The target is a bacterial MIP18 family-like domain-containing protein, or possibly one domain of it: MDETTDPYRAATGDTAPEPQAATAPAPQAYESWRPDEDIDSHTIKQEEGEPLIGDIVDAIRTVFDPEIPVNIYDLGLIYAIDSRKDGSVKIEMTLTAPGCPVAEDIPIWVRDAVVKVDGTTDIDVEIVWDPPWEPSMMTDYAKIELGIY

The starting design is a minibinder of 71 residues: SAAMMERIFERMMEKYRELVRETAGEEGAEEKLQALYELIERIVREYAASPEEAEYYLRRVRERAAEIRAQ

Here is the predicted structure of the unmutated complex.
């Protein structure tokens, strides 16, 4: 019985505040599918052929919230990025306010930015509301930009 | 990417310059400037793609801050 790999089983039935702890965002970006990865000591790399998580993040950093002059990655709006060998990319993100007039546009802008990344084939951007966004999710860089450090 | 890190560096140092100007002549300015400087160093270490890139930008931060402070 492997309990350590399913800490969130109870959260799958309902909207838990942080149900799927950004399962695979770039922080690991470890692609265990490379044959000789244990020799490649400098590697935080995806499998060959799939888009690099770093490139996806860089693309997302070109997308700005129209109300807050900070890119949406540093605002903490990206909850998960899952990149697969076939080039499909799933992005879970939220918005700072559900009533924002351009709320429908931001996911489209994200898709348009990420589709330019080498190796991508199919981009799925999903808006999630759990957990609700809050300012503490911003990176330190966003806080410098906004003067709230 | 290298282009992204350069943009982040320039933005942070612009904020540092602004703080120098805003606190000029004020009591406690040095503490505020030091706090921002240390935060900038932390961000460089977090965002740099390699130890070599981190060392490069930490040096650039030091040099740029000295230039700003000398103005």
């Amino acid at each position: 019985m492997d309990e350590t790999t399913d800490p969130y089983r109870a959260a799958t039935g309902d909207t838990a505040p942080e149900p799927q702890a950004a399962t695979a965002p770039a922080p690991q970006a470890y692609e265990s599918w490379r044959p000789d990865e244990d020799i490649d000591s400098h590697t935080i790399k995806q499998e060959e052929g799939e888009p690099l998580i770093g490139d996806i993040v860089d693309a997302i950093r070109t997308v700005f919230d129209p109300e807050i002059p900070v890119n949406i990655y540093d605002l903490g709006l990206i909850y998960a990025i899952d990149s697969r060998k076939d080039g499909s990319v799933k992005i879970e993100m939220t918005l700072t306010a559900p009533g924002c007039p351009v709320a429908e546009d931001i996911p489209i802008w994200v898709r348009d930015a990420v589709v330019k990344v080498d190796g991508t084939t199919d981009i799925d951007v999903e808006i999630v509301w759990d957990p609700p966004w809050e300012p503490s999710m911003m990176t330190d860089y966003a806080k410098i930009e906004l003067g709230i450090y | 990417s290298a282009a992204m890190m350069e943009r982040i560096f320039e933005r942070m140092m612009e904020k540092y310059r602004e703080l120098v100007r805003e606190t000029a002549g004020e009591e406690g300015a040095e503490e505020k400037l030091q706090a921002l400087y240390e935060l900038i160093e932390r961000i460089v270490r977090e965002y740099a793609a390699s130890p070599e890139e981190a060392e490069y930008y930490l040096r650039r931060v030091r040099e740029r801050a000295a230039e700003i402070r000398a103005q």

The site is largely helical. Target residues Tyr141 and Ile144, with Tyr149 on a loop, offer a hydrophobic surface bordered by the acidic Asp140 and Glu145, while Asp58, Arg61 and Asp74 add further charges. The binder meets this site with its first two helices. All structures and binding effects described here are computed predictions, not measurements. Each variant carries mutations in the binder and is compared with the parent sequence, meaning the best design up to that point.

The first variant carries Ile43Ala, in helix 2, and its predicted affinity rises sharply. Isoleucine lies against target Asp140, Tyr141 and Ile144, whereas alanine touches only Asp140. Fewer contacts would not explain a gain by themselves, but the branched side chain may be too bulky for the helix to settle comfortably. This variant becomes the parent sequence.

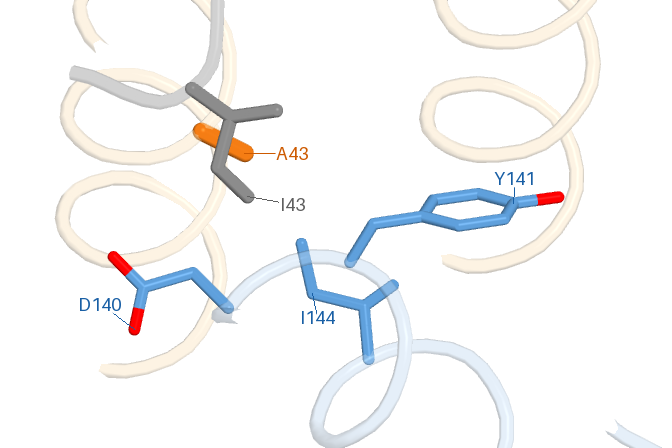
Ile43Ala, with the old side chain in gray, the new one in orange, and target Asp140, Tyr141 and Ile144 in blue. Dashes in these pictures mark polar contacts in a single prediction; the text goes by what most predictions agree on, which may be fewer bonds.

Met4Val in helix 1, combined with Ile40Lys in helix 2, ranks far worse. In the parent sequence, Met4 rests on target Arg61 and Ile40 on target Ile144. The variant has no reliable bound structure. Shortening the methionine or putting a charge against a hydrophobic residue could each be responsible.

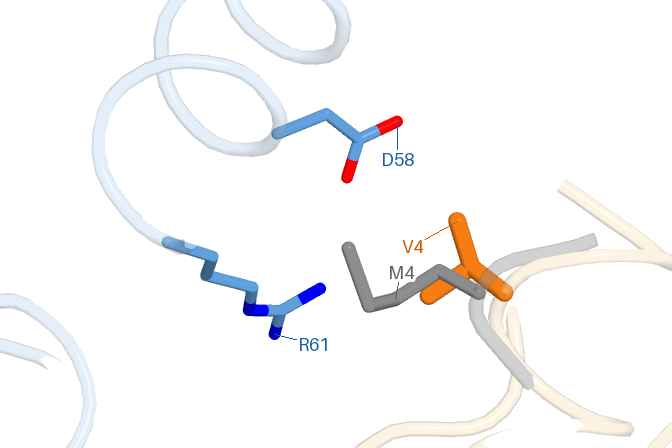
Met4Val near target Asp58 and Arg61, with the variant overlaid on the parent's pose.

With Arg11Lys, in helix 1, predicted affinity hardly moves. Lysine keeps arginine's contact with target Tyr141 but loses both the packing and the salt bridge with target Glu145. That ion pair apparently contributes little, as is common when charges have access to water. The parent sequence keeps Arg11.

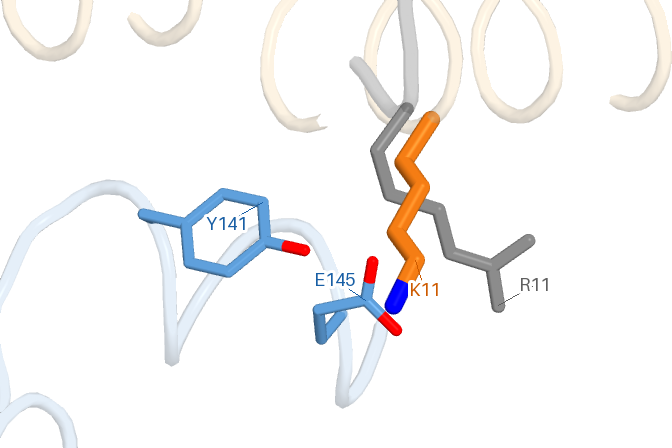
Arg11Lys beside target Tyr141 and Glu145.

Pairing Ser1Met at the N-terminus with Leu36Phe in helix 2 is expected to give a much weaker binder. Methionine touches target Asp58 but lacks the hydrogen bond that Ser1 makes to it. Phenylalanine meets target Ile144 and Tyr149, just as leucine does. The cost may lie in the missing bond, the fit of a rigid ring, or both.

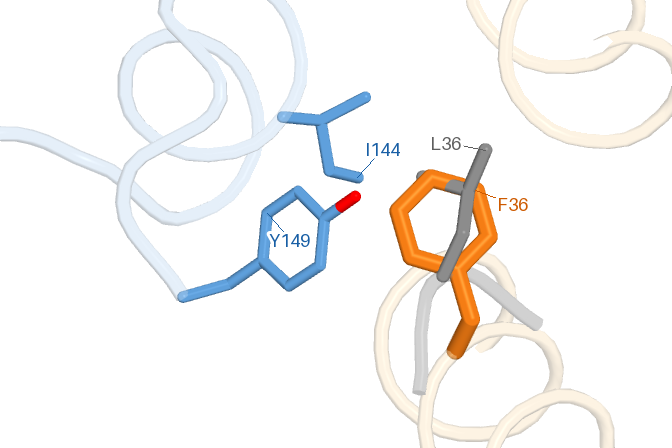
Leu36Phe with target Ile144 and Tyr149.

When Leu39Arg and Ile40Arg are made together in helix 2, predicted affinity falls steeply. Both original residues contact target Ile144, and Leu39 also reaches target Asp140, Lys143 and Tyr149. The variant cannot be placed on the target with confidence. Two adjacent arginines are probably a poor cover for the hydrophobic part of this surface.

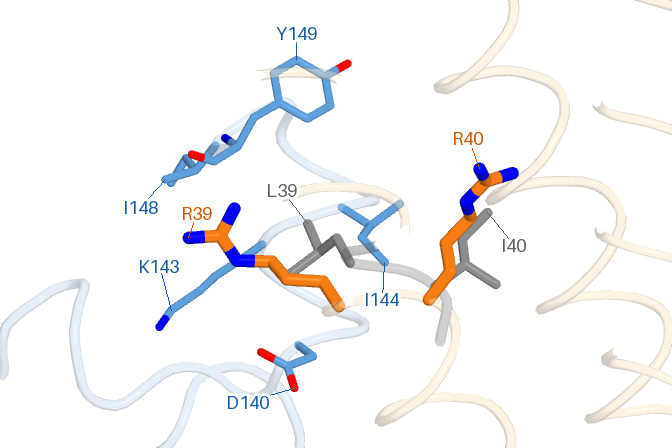
Leu39Arg and Ile40Arg among target Asp140, Lys143, Ile144 and Tyr149.

Leu36Trp, made alone, ranks far worse. Tryptophan retains leucine's contacts with target Ile144 and Tyr149 and adds Gly147, but the binder shifts on the target. This suggests that the space suits leucine and cannot take a large ring without rearrangement, a reading consistent with the Leu36Phe variant.

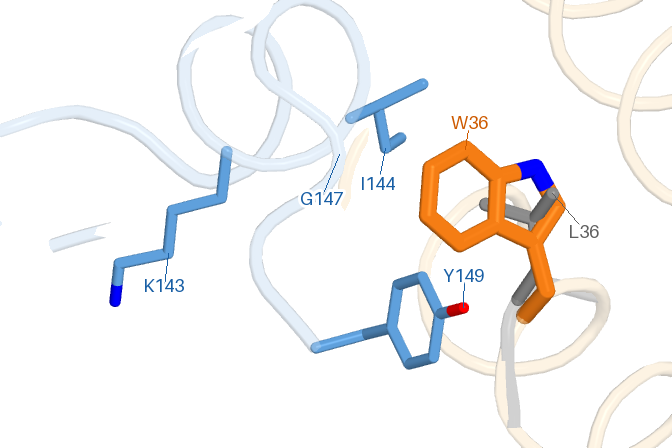
Leu36Trp near target Ile144, Gly147 and Tyr149, with the parent overlaid on the variant's pose.

The variant with Lys15Arg in helix 1 and Ala43His is expected to be a far weaker binder. Lys15 lies along target Ile144 and Glu145 and hydrogen-bonds to the Glu145 backbone. Arginine still touches Ile144 but exchanges that bond for a salt bridge. His43 reaches target Tyr141 as well as Asp140, while binder Tyr47 loses its contact with Tyr141 and its hydrogen bond to target Asp74. Renewed crowding at position 43 is plausible, although the two mutations are not separated.

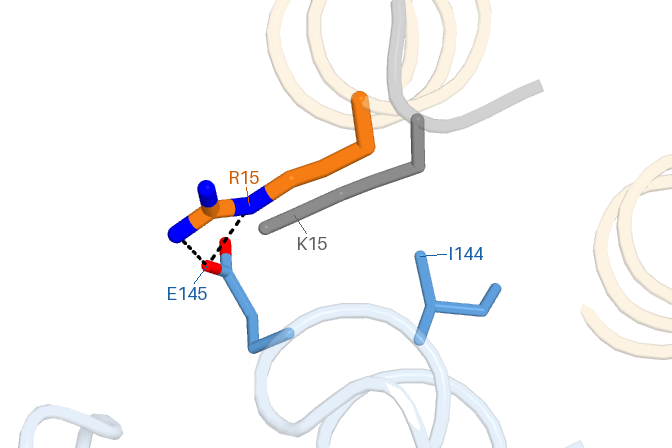
Lys15Arg alongside target Ile144 and Glu145.

Leu39Lys and Tyr47Met, both in helix 2, raise predicted affinity. Lysine gives up leucine's contact with target Lys143, keeps those with Asp140, Ile144 and Tyr149, and forms a salt bridge to Asp140. Its hydrocarbon stem and charged tip seem suited to this boundary between nonpolar and acidic surfaces. Met47 contacts target Arg61 and Tyr141 as tyrosine does, without the hydrogen bond to Asp74. Neither mutation can take the credit alone, and both enter the parent sequence.

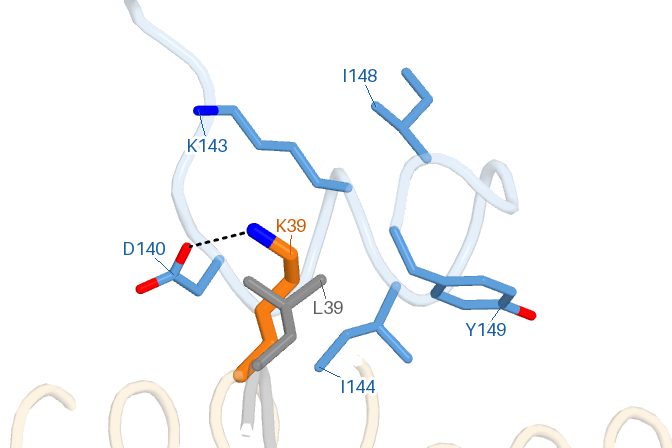
Leu39Lys amid target Asp140, Lys143, Ile144 and Tyr149.

Ser1His together with Ala43Tyr ranks far worse and yields no dependable pose. In the current parent sequence, the Ser1 backbone hydrogen-bonds to target Asp58, and Ala43 sits against target Asp140 and Tyr141. A tyrosine that overfills this space would fit the results with isoleucine and histidine, though Ser1His may contribute.

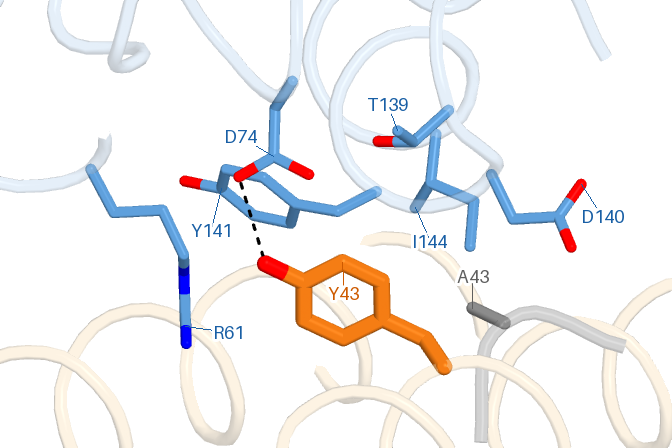
Ala43Tyr with nearby target residues, including Asp140, Tyr141 and Ile144.

With Ile8Tyr in helix 1 and Ile40Val, predicted affinity falls a long way. The parent's Ile8 touches target Tyr141 and its Ile40 touches target Ile144, but the variant's placement is too uncertain to assign contacts. Tyrosine may be too large for the first position, or valine too short for the second.

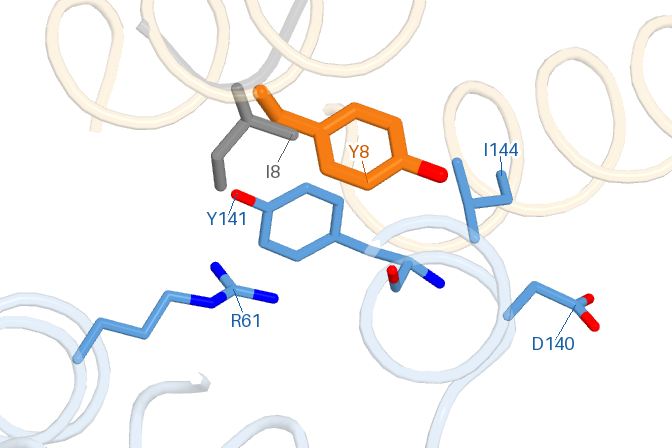
Ile8Tyr near target Arg61 and Tyr141, with the variant superimposed on the parent's pose.

Ile8Gln and Leu19Phe, both in helix 1, leave the ranking about where it was. Gln8 preserves the contact with target Tyr141 and Phe19 the contact with target Tyr149, while binder Met47 loses touch with target Arg61. Both mutated positions appear to allow some variety, but neither mutation is kept.

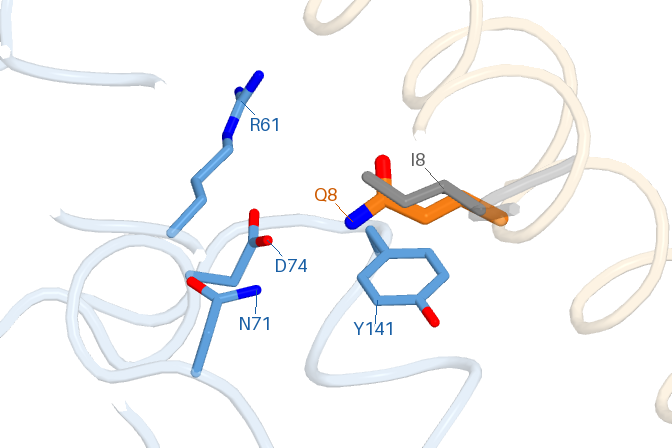
Ile8Gln with target Arg61, Asn71, Asp74 and Tyr141.

Combining Ile8Ala with Ser50Asn, in the loop after helix 2, is expected to make little difference to binding. Even alanine reaches target Tyr141, and residue 50 only grazes target Asp40 before and after. Binder Met47 again parts from target Arg61. Isoleucine's bulk seems dispensable at position 8, and the parent sequence stays unchanged.

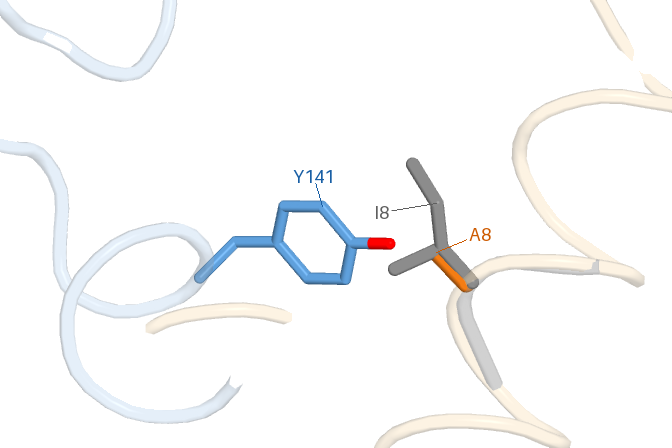
Ile8Ala beside target Tyr141, with the parent superimposed on the variant's pose.

Lys15Arg and Ala43His recur, now on the parent sequence containing Lys39 and Met47, and the variant ranks far worse. This time no trustworthy complex emerges. The likely causes are as before: loss of the bond from Lys15 to the target Glu145 backbone, excess bulk at position 43, or both.

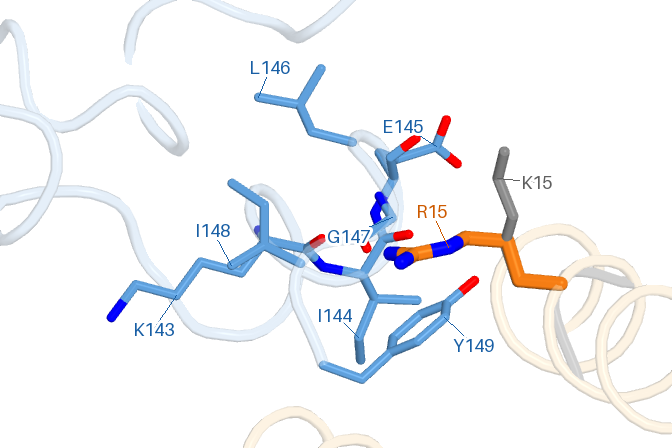
Lys15Arg near target Ile144 and Glu145, with the variant placed in the parent's pose.

The single mutation Met47Leu lowers predicted affinity. Methionine nestles against target Arg61 and Tyr141, while leucine only skims them. The two are similarly hydrophobic, so the shorter, branched leucine probably lacks the reach that methionine and tyrosine share. Because other variants lose the Arg61 contact without penalty, Tyr141 may be the more important partner.

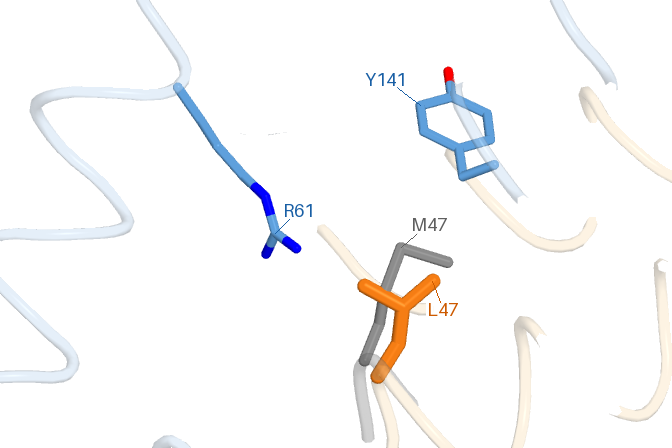
Met47Leu next to target Arg61 and Tyr141.

A variant bearing Ser1Gly and Ile40Phe is expected to be a much weaker binder. Its pose is uncertain, leaving the fate of the parent's contacts with target Asp58 and Ile144 unknown. Lysine, arginine, valine and phenylalanine at position 40 have all accompanied large losses. This suggests a close fit for isoleucine, although each came with a second mutation.

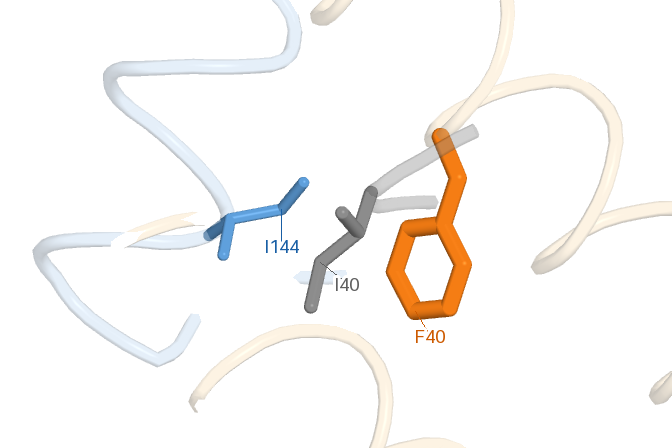
Ile40Phe beside target Ile144.

Met12Val in helix 1, with Ala49Tyr in the loop after helix 2, ranks about level with the parent sequence. Valine retains methionine's contacts with target Tyr141 and Ile144. Where Ala49 scarcely reaches target Asp40, tyrosine lies on target Gly54 and hydrogen-bonds to target Asp58, to which binder Ser1 also gains a bond. These additions either matter little or offset a cost of valine, and the pair is not carried forward.

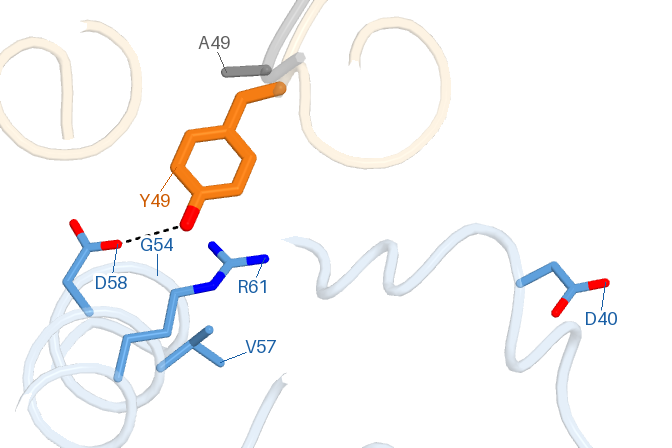
Ala49Tyr with target Asp40, Gly54 and Asp58.

After Lys15Ala and Lys39Gln, predicted affinity falls sharply, and the bound arrangement is unresolved. Alanine cannot make lysine's side-chain hydrogen bond to the target Glu145 backbone, and glutamine cannot form the salt bridge to target Asp140. Removing two positive charges beside these acidic residues is a likely cause, with the share of each unknown.

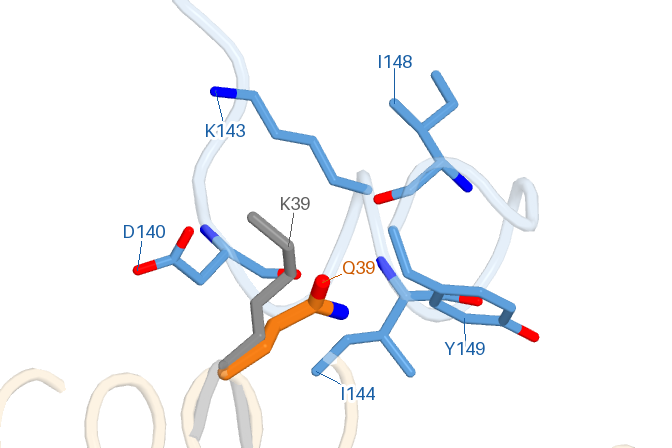
Lys39Gln near target Asp140, Ile144 and Tyr149, with the variant overlaid on the parent's pose.

Met4Tyr, paired with Glu46Tyr in helix 2, ranks far worse. Tyr4 keeps the contact with target Arg61 and adds a hydrogen bond to target Asp74. Tyr46 removes a negative charge near target Asp140 and just brushes target Thr139. Binder Met47 loses its contact with Arg61, but that is tolerated elsewhere, so the contacts do not explain this result.

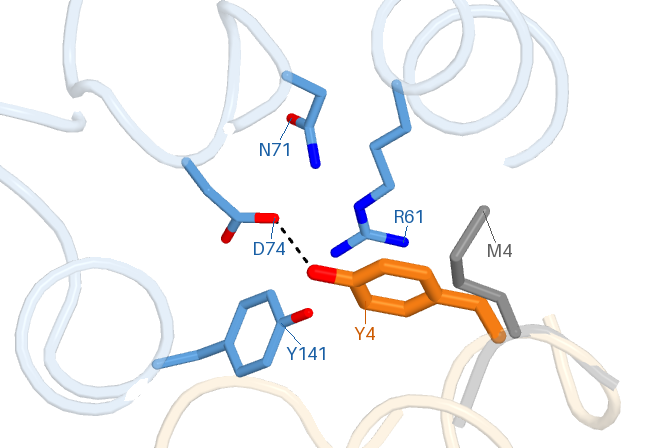
Met4Tyr near target Arg61 and Asp74, with the parent overlaid on the variant's pose.

Ile8Met with Glu46Ser is expected to give a stronger binder. Met8 keeps the contact with target Tyr141 and extends to target Arg61, which binder Met47 no longer touches. Ser46 makes no lasting contact, but it removes the like charge beside target Asp140. Longer reach, reduced repulsion or both may account for the gain, and both mutations are kept.

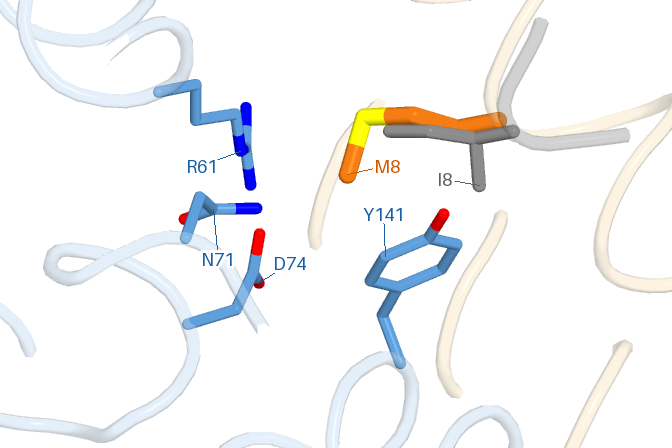
Ile8Met among target Arg61, Asn71, Asp74 and Tyr141.

The best design overall carries Ile8Met, Leu39Lys, Ile43Ala, Glu46Ser and Tyr47Met. It ranks far better than the starting design, and its interface is predicted with confidence.

Its sequence is: SAAMMERMFERMMEKYRELVRETAGEEGAEEKLQALYEKIERAVRSMAASPEEAEYYLRRVRERAAEIRAQ

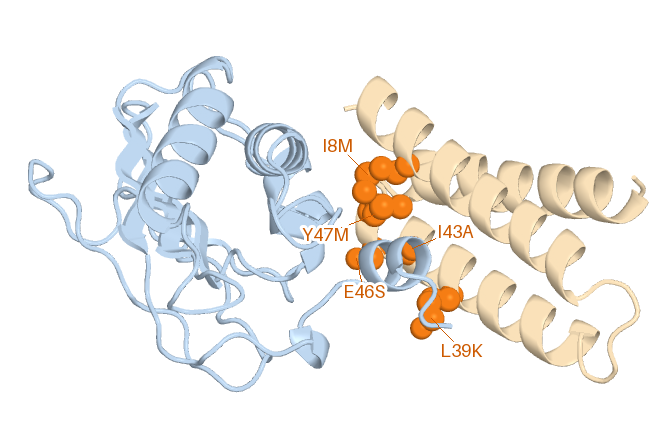
The whole final complex, with the target in pale blue, the binder in pale orange, and side chains that differ from the start as orange spheres.

Against this target, the predictions favor a closely fitted, mostly aliphatic face. Binder Met8, Met12 and Met47 cover target Tyr141, while Met12, Leu36 and Ile40 cover target Ile144. Binder Leu19 and Leu36 meet target Tyr149, and Met4 lies against target Asp58 and Arg61. The clearest preferences, drawn from single mutations, are for a small residue at 43, leucine over tryptophan at 36, and methionine over leucine at 47. Positions 8, 11, 12 and 19 and loop positions 49 and 50 appear more accommodating.

Around that face, the predictions favor charges that complement the acidic border, though this evidence comes from paired mutations. Lysine suits position 15, where it bonds to the target Glu145 backbone, and position 39, where it joins binder Arg42 in pairing with target Asp140. A small neutral residue suits position 46. The changes to avoid are those that accompany large predicted losses: bulk at 43, aromatic rings at 36, replacement of Ile40 and removal of the two lysines, with similar caution for replacing Ser1 or Met4.